Side chains at the interface of a minibinder and dynein light chain roadblock

A phenylalanine near the start of a β-strand marks this site on the target, Drosophila dynein light chain roadblock. It belongs to a largely hydrophobic sheet face, with glutamates at the rim and a helical stretch alongside. Every statement about binding here rests on computed structures and outcomes, with nothing measured experimentally.

Target sequence: MSKIYLKAMEDVVQRNTDNTNRITEQAQGFVVSENAGDSLLHTSFDLTTAQSIVKHLHASFLKLAQSCVRDLDTDDKLCFLRVKTRKHEFLVSPEEAFTVTVVL

Starting minibinder, 89 residues: SEELKEKVKEIAEELKEKVEEEKEEMDEDELEIGEGVIEALEALIEAGEVDKEKVIKVLAIGAANAVAHGNIKSPVMEELKKGMSKLIQ

Computed backbone of the complex, before any changes:
């Protein structure tokens, strides 16, 4: 596949989101991982940062939070996790097969 | 593969239908995310360069933007979830 095609497709998606999306301009980046095996699918961060988020947030803290919700009510399920720290805000959306984190 | 290409066409068509059905009730950010993803998927299909990594990248960017706007239950996010699940199966 031509590099020109790849760049054009990425530019189209990015342009459409950037032209109307001031929150994306304020976001530091994102990480998407596959739930099975907690493997990285795609990220805007460098690999080291993304792997750290997957390891500590998706594979560890999120699973503990999901357990907590389930233990409080076995018929319930965690839909969204928001972690605000002194430096960052992590918006974590766990889905059936994948997990998305946006860092603000 | 031909199976992946068919899945991607289905994802694009379902997202296009949902956007058309709901566009009067969508905010501008959600509509832009949906239309951007549709355009990118159609570009991949037209180029004949449909592969799993590229499609996941498009869907992941759309999903990340939806999360960033608080649209985690929006019609666009629901279609992105369905599309990603089809690719991971």
């Amino acid at each position: 596949m031509s590099k020109i095609y790849l760049k054009a497709m990425e530019d189209v998606v990015q342009r459409n989101t950037d032209n109307t999306n001031r929150i994306t301009e304020q976001a530091q980046g994102f990480v998407v991982s596959e739930n099975a095996g907690d493997s990285l699918l795609h990220t805007s961060f460098d690999l080291t940062t993304a792997q750290s988020i997957v390891k500590h947030l998706h594979a560890s803290f999120l699973k503990l939070a999901q357990s907590c919700v389930r233990d409080l009510d076995t018929d319930d399920k965690l839909c969204f996790l928001r972690v605000k720290t002194r430096k960052h805000e992590f918006l974590v959306s766990p889905e059936e097969a994948f997990t998305v984190t946006v860092v603000l | 593969s031909e199976e992946l290409k068919e899945k991607v066409k289905e994802i694009a068509e379902e997202l296009k239908e949902k956007v058309e059905e709901e566009k009067e009730e969508m905010d501008e950010d959600e509509l832009e995310i949906g239309e951007g993803v549709i355009e990118a998927l159609e570009a991949l299909i037209e180029a004949g360069e449909v592969d799993k990594e590229k499609v996941i990248k498009v869907l992941a960017i759309g999903a990340a933007n939806a999360v960033a706007h608080g649209n985690i239950k929006s019609p666009v996010m629901e279609e992105l979830k369905k599309g990603m699940s089809k690719l991971i199966q």

In the starting model, the binder's second helix lay along the target's N-terminal helical region, its third crossed the sheet, and its fourth covered that phenylalanine, target F98. Each mutant was made from the best design so far, the incumbent, and compared with it. All mutations were in the binder.

H69D put an aspartate in place of a third-helix histidine that rested on target I23. The mutant came out behind in the prediction and was dropped. It could not be placed reliably on the target, so any reason is an inference, but a short, charged side chain is probably a poor neighbour for isoleucine.

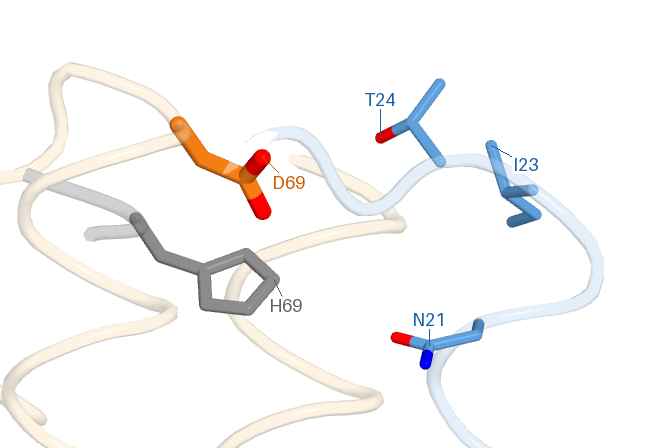
H69D near target N21, I23 and T24, with the old side chain in gray, the new one in orange and target residues in blue. The close-ups each come from a single predicted structure, whose polar contacts are dashed; the text goes by what most predictions agree on, which may be fewer bonds.

I88A shortened a fourth-helix isoleucine that lay against target E34, A97 and F98. This mutant was predicted to bind worse, and its position on the target was uncertain. A lone methyl group presumably left much of that patch uncovered.

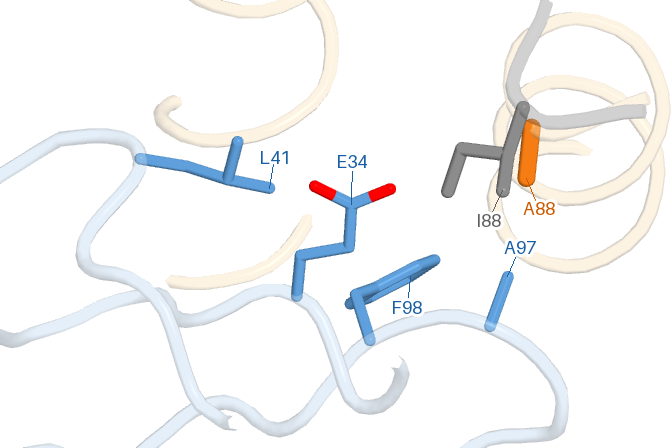
I88A beside target E34, L41, A97 and F98.

D29Y and K81I came together. Binder D29, in the second helix, had no consistent partner, while K81, in the fourth, lay on target F98 and formed a salt bridge with target E95. The pair came out far behind in the prediction, with no dependable pose. Loss of the salt bridge is a plausible cause, although the tyrosine's share cannot be separated out.

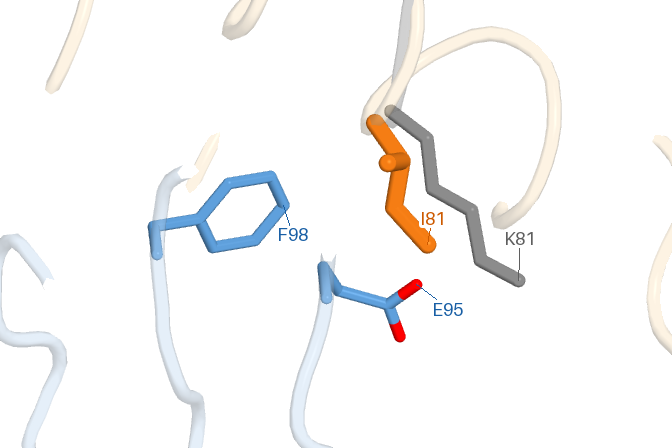
K81I, laid onto the incumbent's pose, with target E95 and F98.

I88V took a single carbon from the isoleucine touching target E34, A97 and F98. The prediction put it behind the incumbent and gave no trustworthy complex. Valine keeps the branching and the hydrophobicity, so this result and the alanine one together suggest that reach matters here.

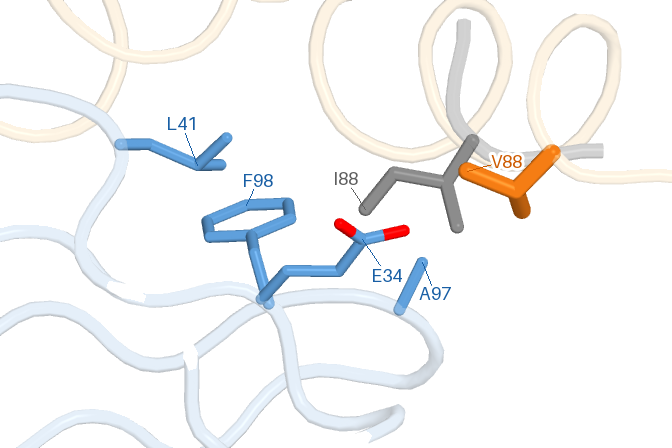
I88V with target E34, L41, A97 and F98.

S85F replaced a fourth-helix serine that only grazed target A97. Predicted binding was worse, and the binder's placement was unclear. There may be too little room for a phenyl ring beside that target loop.

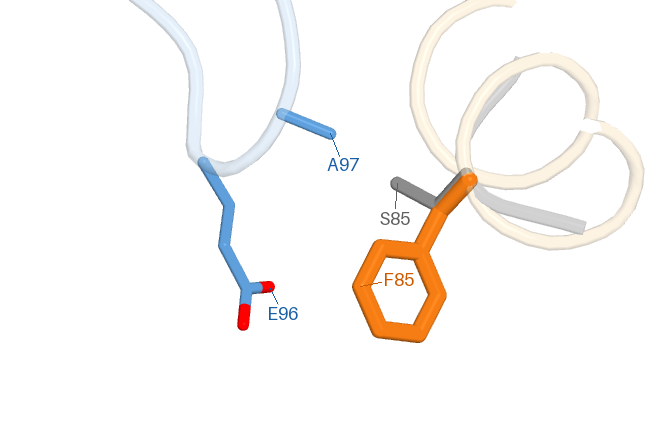
S85F, superimposed on the incumbent's pose, next to target E96 and A97.

A64L enlarged a third-helix alanine that sat on target F30. The mutant was predicted to bind far worse. No convincing pose emerged, but the helix probably runs so close to the sheet here that a leucine would push the two apart.

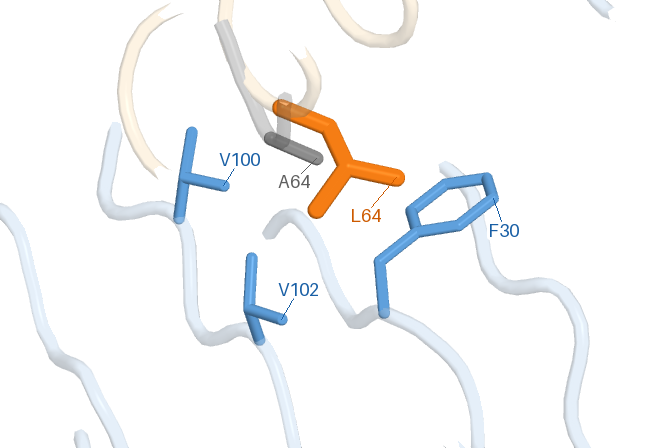
A64L facing target F30, V100 and V102.

G36A added a methyl group where the second helix brushed target N16. It came out behind in the prediction, without a well-defined docking. Alanine usually suits a helix better than glycine does, so a lack of space against the target seems the likelier explanation.

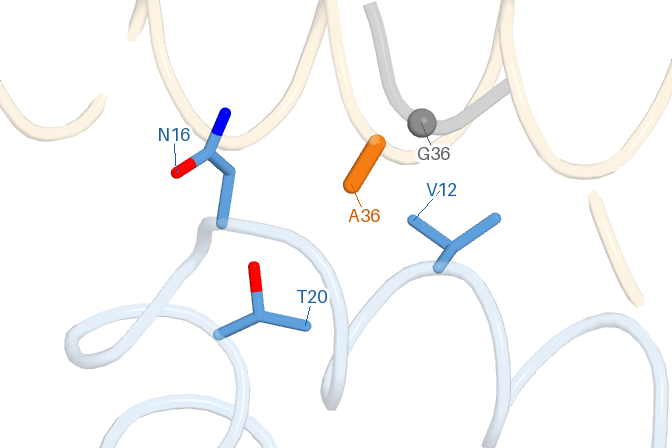
G36A alongside target V12, N16 and T20.

A43W and S85V changed a second-helix alanine resting on target M9 and the serine at the edge of target A97. Together they were predicted to bind worse, and the model settled on no reliable arrangement. Either larger side chain could have crowded the target, and valine is also a modest helix former.

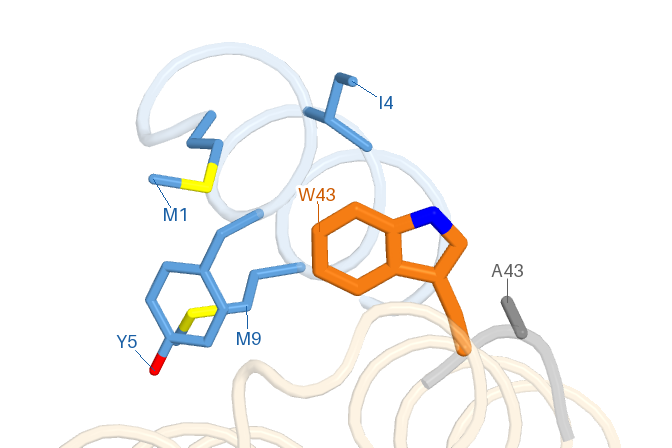
A43W among target M1, I4, Y5 and M9.

E32Q and E49F replaced two binder glutamates, one in the second helix and one in the following loop, neither with a regular target partner. The prediction was about level, so the starting design stayed the incumbent. Q32 skimmed target N19 and T20, F49 found no lasting contact, and binder A47 came away from target Y5. These small changes at the margin apparently mattered little, or offset one another.

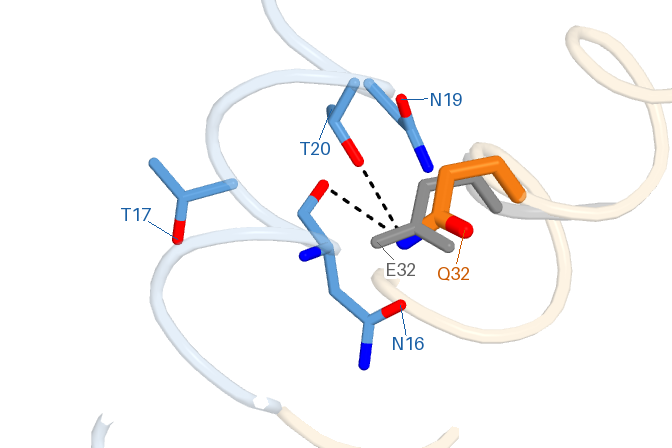
E32Q near target N16, T17, N19 and T20.

K57H exchanged a third-helix lysine that lay against target H42. This mutant fell behind in the prediction and could not be docked with confidence. A short, rigid ring may fit against H42 less easily than a flexible chain does.

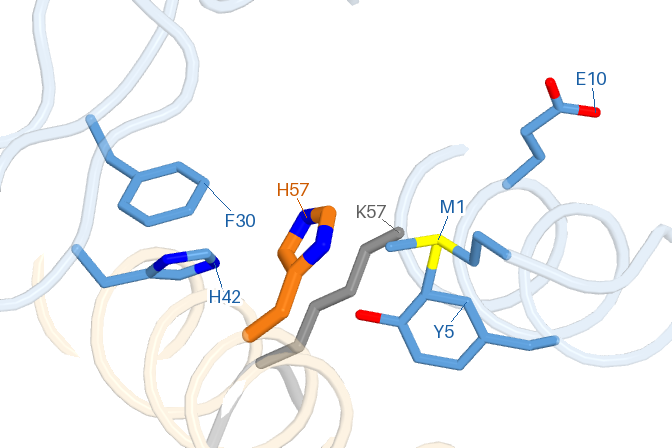
K57H with target Y5, E10, F30 and H42.

A64F and S85V altered the alanine on target F30 and the serine that grazed target A97. The prediction placed the pair far behind, with no credible pose. Neither mutation was tested alone, but crowding at binder position 64 would fit both this result and the earlier one with leucine.

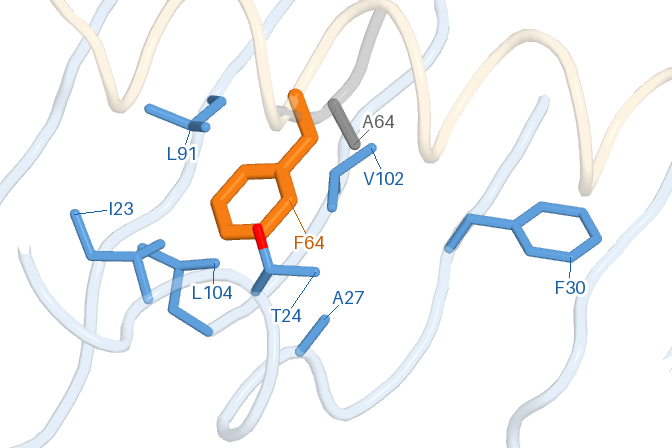
A64F amid target I23, F30, L91, V102 and L104.

M84H replaced the fourth-helix methionine lying on target F98. The mutant was predicted to bind worse, and its contacts could not be established. Methionine can mould itself to an aromatic ring, which the stiffer, more polar histidine probably did less well.

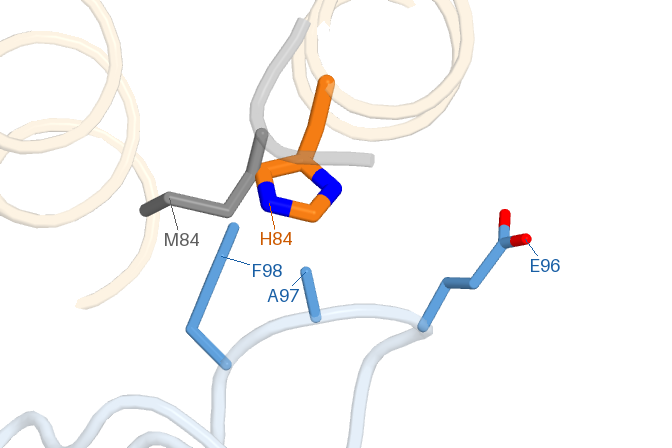
M84H beside target E96, A97 and F98.

A63Q lengthened a third-helix alanine that scarcely reached target V100. Predicted binding was essentially unchanged, and the mutation was not kept. The glutamine lay against target F80 and hydrogen-bonded to target S93, although the binder had adopted a different pose. The new contacts may simply have made up for whatever that shift cost.

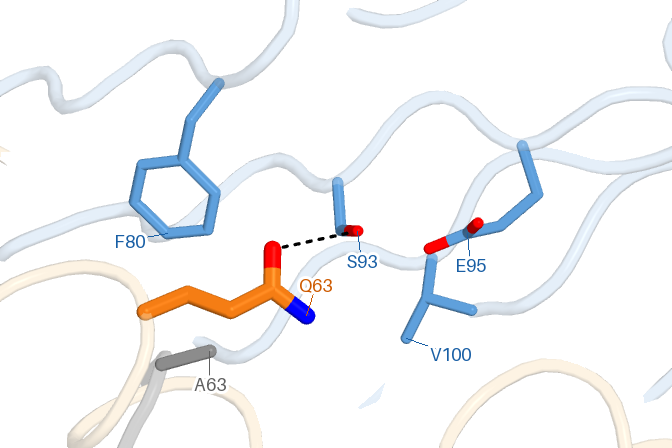
A63Q with target F80, S93, E95 and V100.

E49F, this time alone, replaced the loop glutamate that had no steady partner. It came out roughly even with the incumbent in the prediction and was set aside. The ring did settle on target L6 and M9, and the contacts do not explain why that brought no gain.

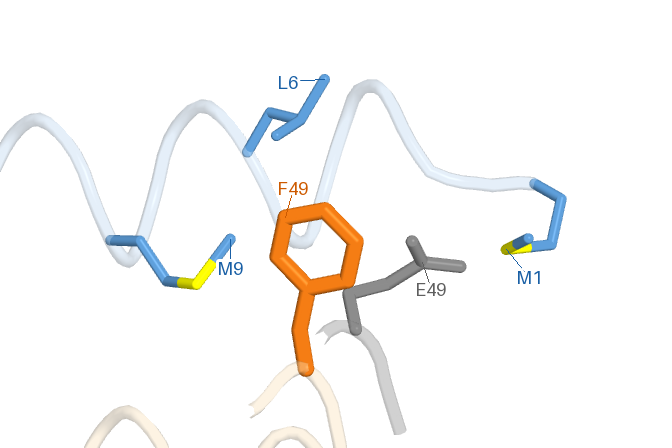
E49F near target M1, L6 and M9.

A60Y put a tyrosine where a third-helix alanine nestled against target V32 and H42. Far worse binding was predicted, leaving the starting design still the incumbent. There was no secure pose to inspect, but position 60 lies one turn from binder A64 on the same face, and it is probably just as cramped.

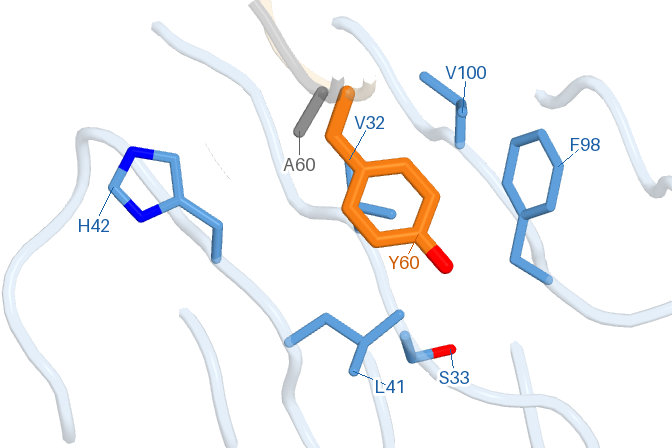
A60Y, overlaid on the incumbent's pose, with target V32, L41, H42, F98 and V100.

K57Q and A63L changed two third-helix residues, the lysine on target H42 and the alanine just within reach of target V100. This mutant came out far ahead in the prediction and became the incumbent. Q57 kept the contact with H42 and L63 reached target F98, while binder A47 lost touch with target Y5. Added hydrophobic burial against F98 is an attractive explanation, and would fit the lack of gain from a polar glutamine at position 63. Neither mutation was made alone, however, so the credit belongs to the pair.

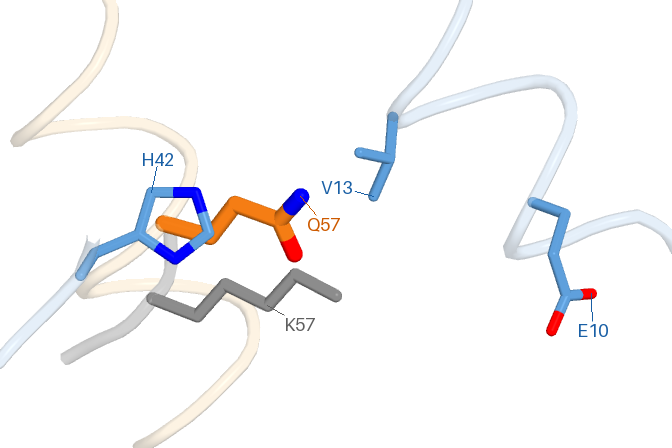
K57Q beside target E10, V13 and H42.

M77Y, made on that background, replaced a fourth-helix methionine that only lightly touched target S93 and E95. It was predicted to bind better and was carried forward. The tyrosine hydrogen-bonded to both residues and also lay against E95. A ring tipped with a hydroxyl probably suits this polar rim of the sheet, where methionine had little hydrogen bonding to offer.

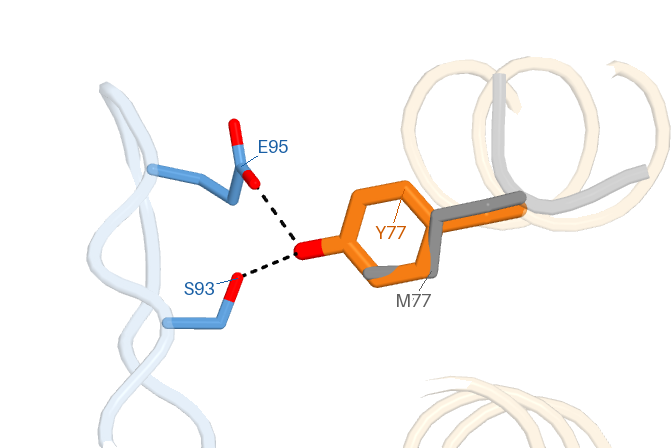
M77Y with target S93 and E95.

A68L enlarged a third-helix alanine in contact with target V102. The prediction put it ahead of the incumbent, and it too was kept. The leucine held on to V102 and extended to target I23, apparently filling a hydrophobic space between the target's sheet and helix. The same substitution had fared very differently a turn away at binder position 64, which suggests that the room around an alanine matters as much as the chemistry of its neighbours.

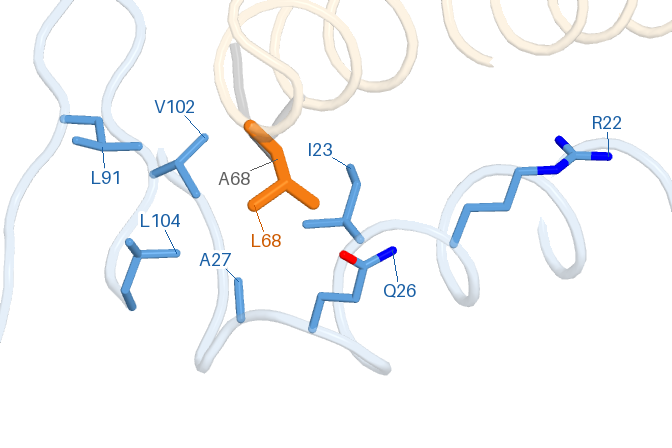
A68L among target I23, Q26, L91, V102 and L104.

The best design overall carried K57Q, A63L, A68L and M77Y. It was predicted to bind far better than the start, and its interface was modelled with confidence.

Final sequence: SEELKEKVKEIAEELKEKVEEEKEEMDEDELEIGEGVIEALEALIEAGEVDKEKVIQVLAIGLANAVLHGNIKSPVYEELKKGMSKLIQ

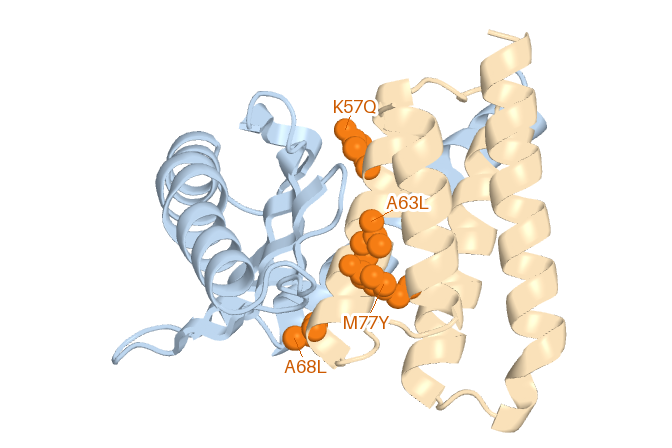
The whole final complex, with the target in pale blue, the binder in pale orange and the side chains that differ from the start as orange spheres.

Several unmutated binder residues had different partners in the final model. E32 and E39 formed salt bridges with target R22 and R15, respectively, and E49 hydrogen-bonded to target Y5. H69 now hydrogen-bonded to target Q26, while N65 touched target I23 and bonded to the backbone of target N19. Explanations drawn from the starting pose therefore deserve some caution in this region.

Against this target, the predictions favored a third helix lying close on the sheet. That meant small alanines at binder positions 60 and 64, over target V32, H42 and F30, and a leucine at 68 spanning target I23 and V102. Binder V67 covered target L91, V100 and V102, though it was never varied. Leucine at binder 63 and glutamine at 57 were favored as a pair. Around target F98, the preferred design gathered binder L63, M84, a full-length I88 and the long chain of K81. At the polar rim it supplied matching partners, with K81 pairing with target E95 and Y77 hydrogen-bonding to target S93 and E95.

The predictions went against bulk at binder positions 60 and 64 most strongly, and also against enlarging G36 or S85, shortening I88, placing histidine at 57 or 84, or placing aspartate at 69. They favored a larger side chain only where there seemed to be room for it, hydrophobic over the sheet and able to hydrogen-bond at its edge.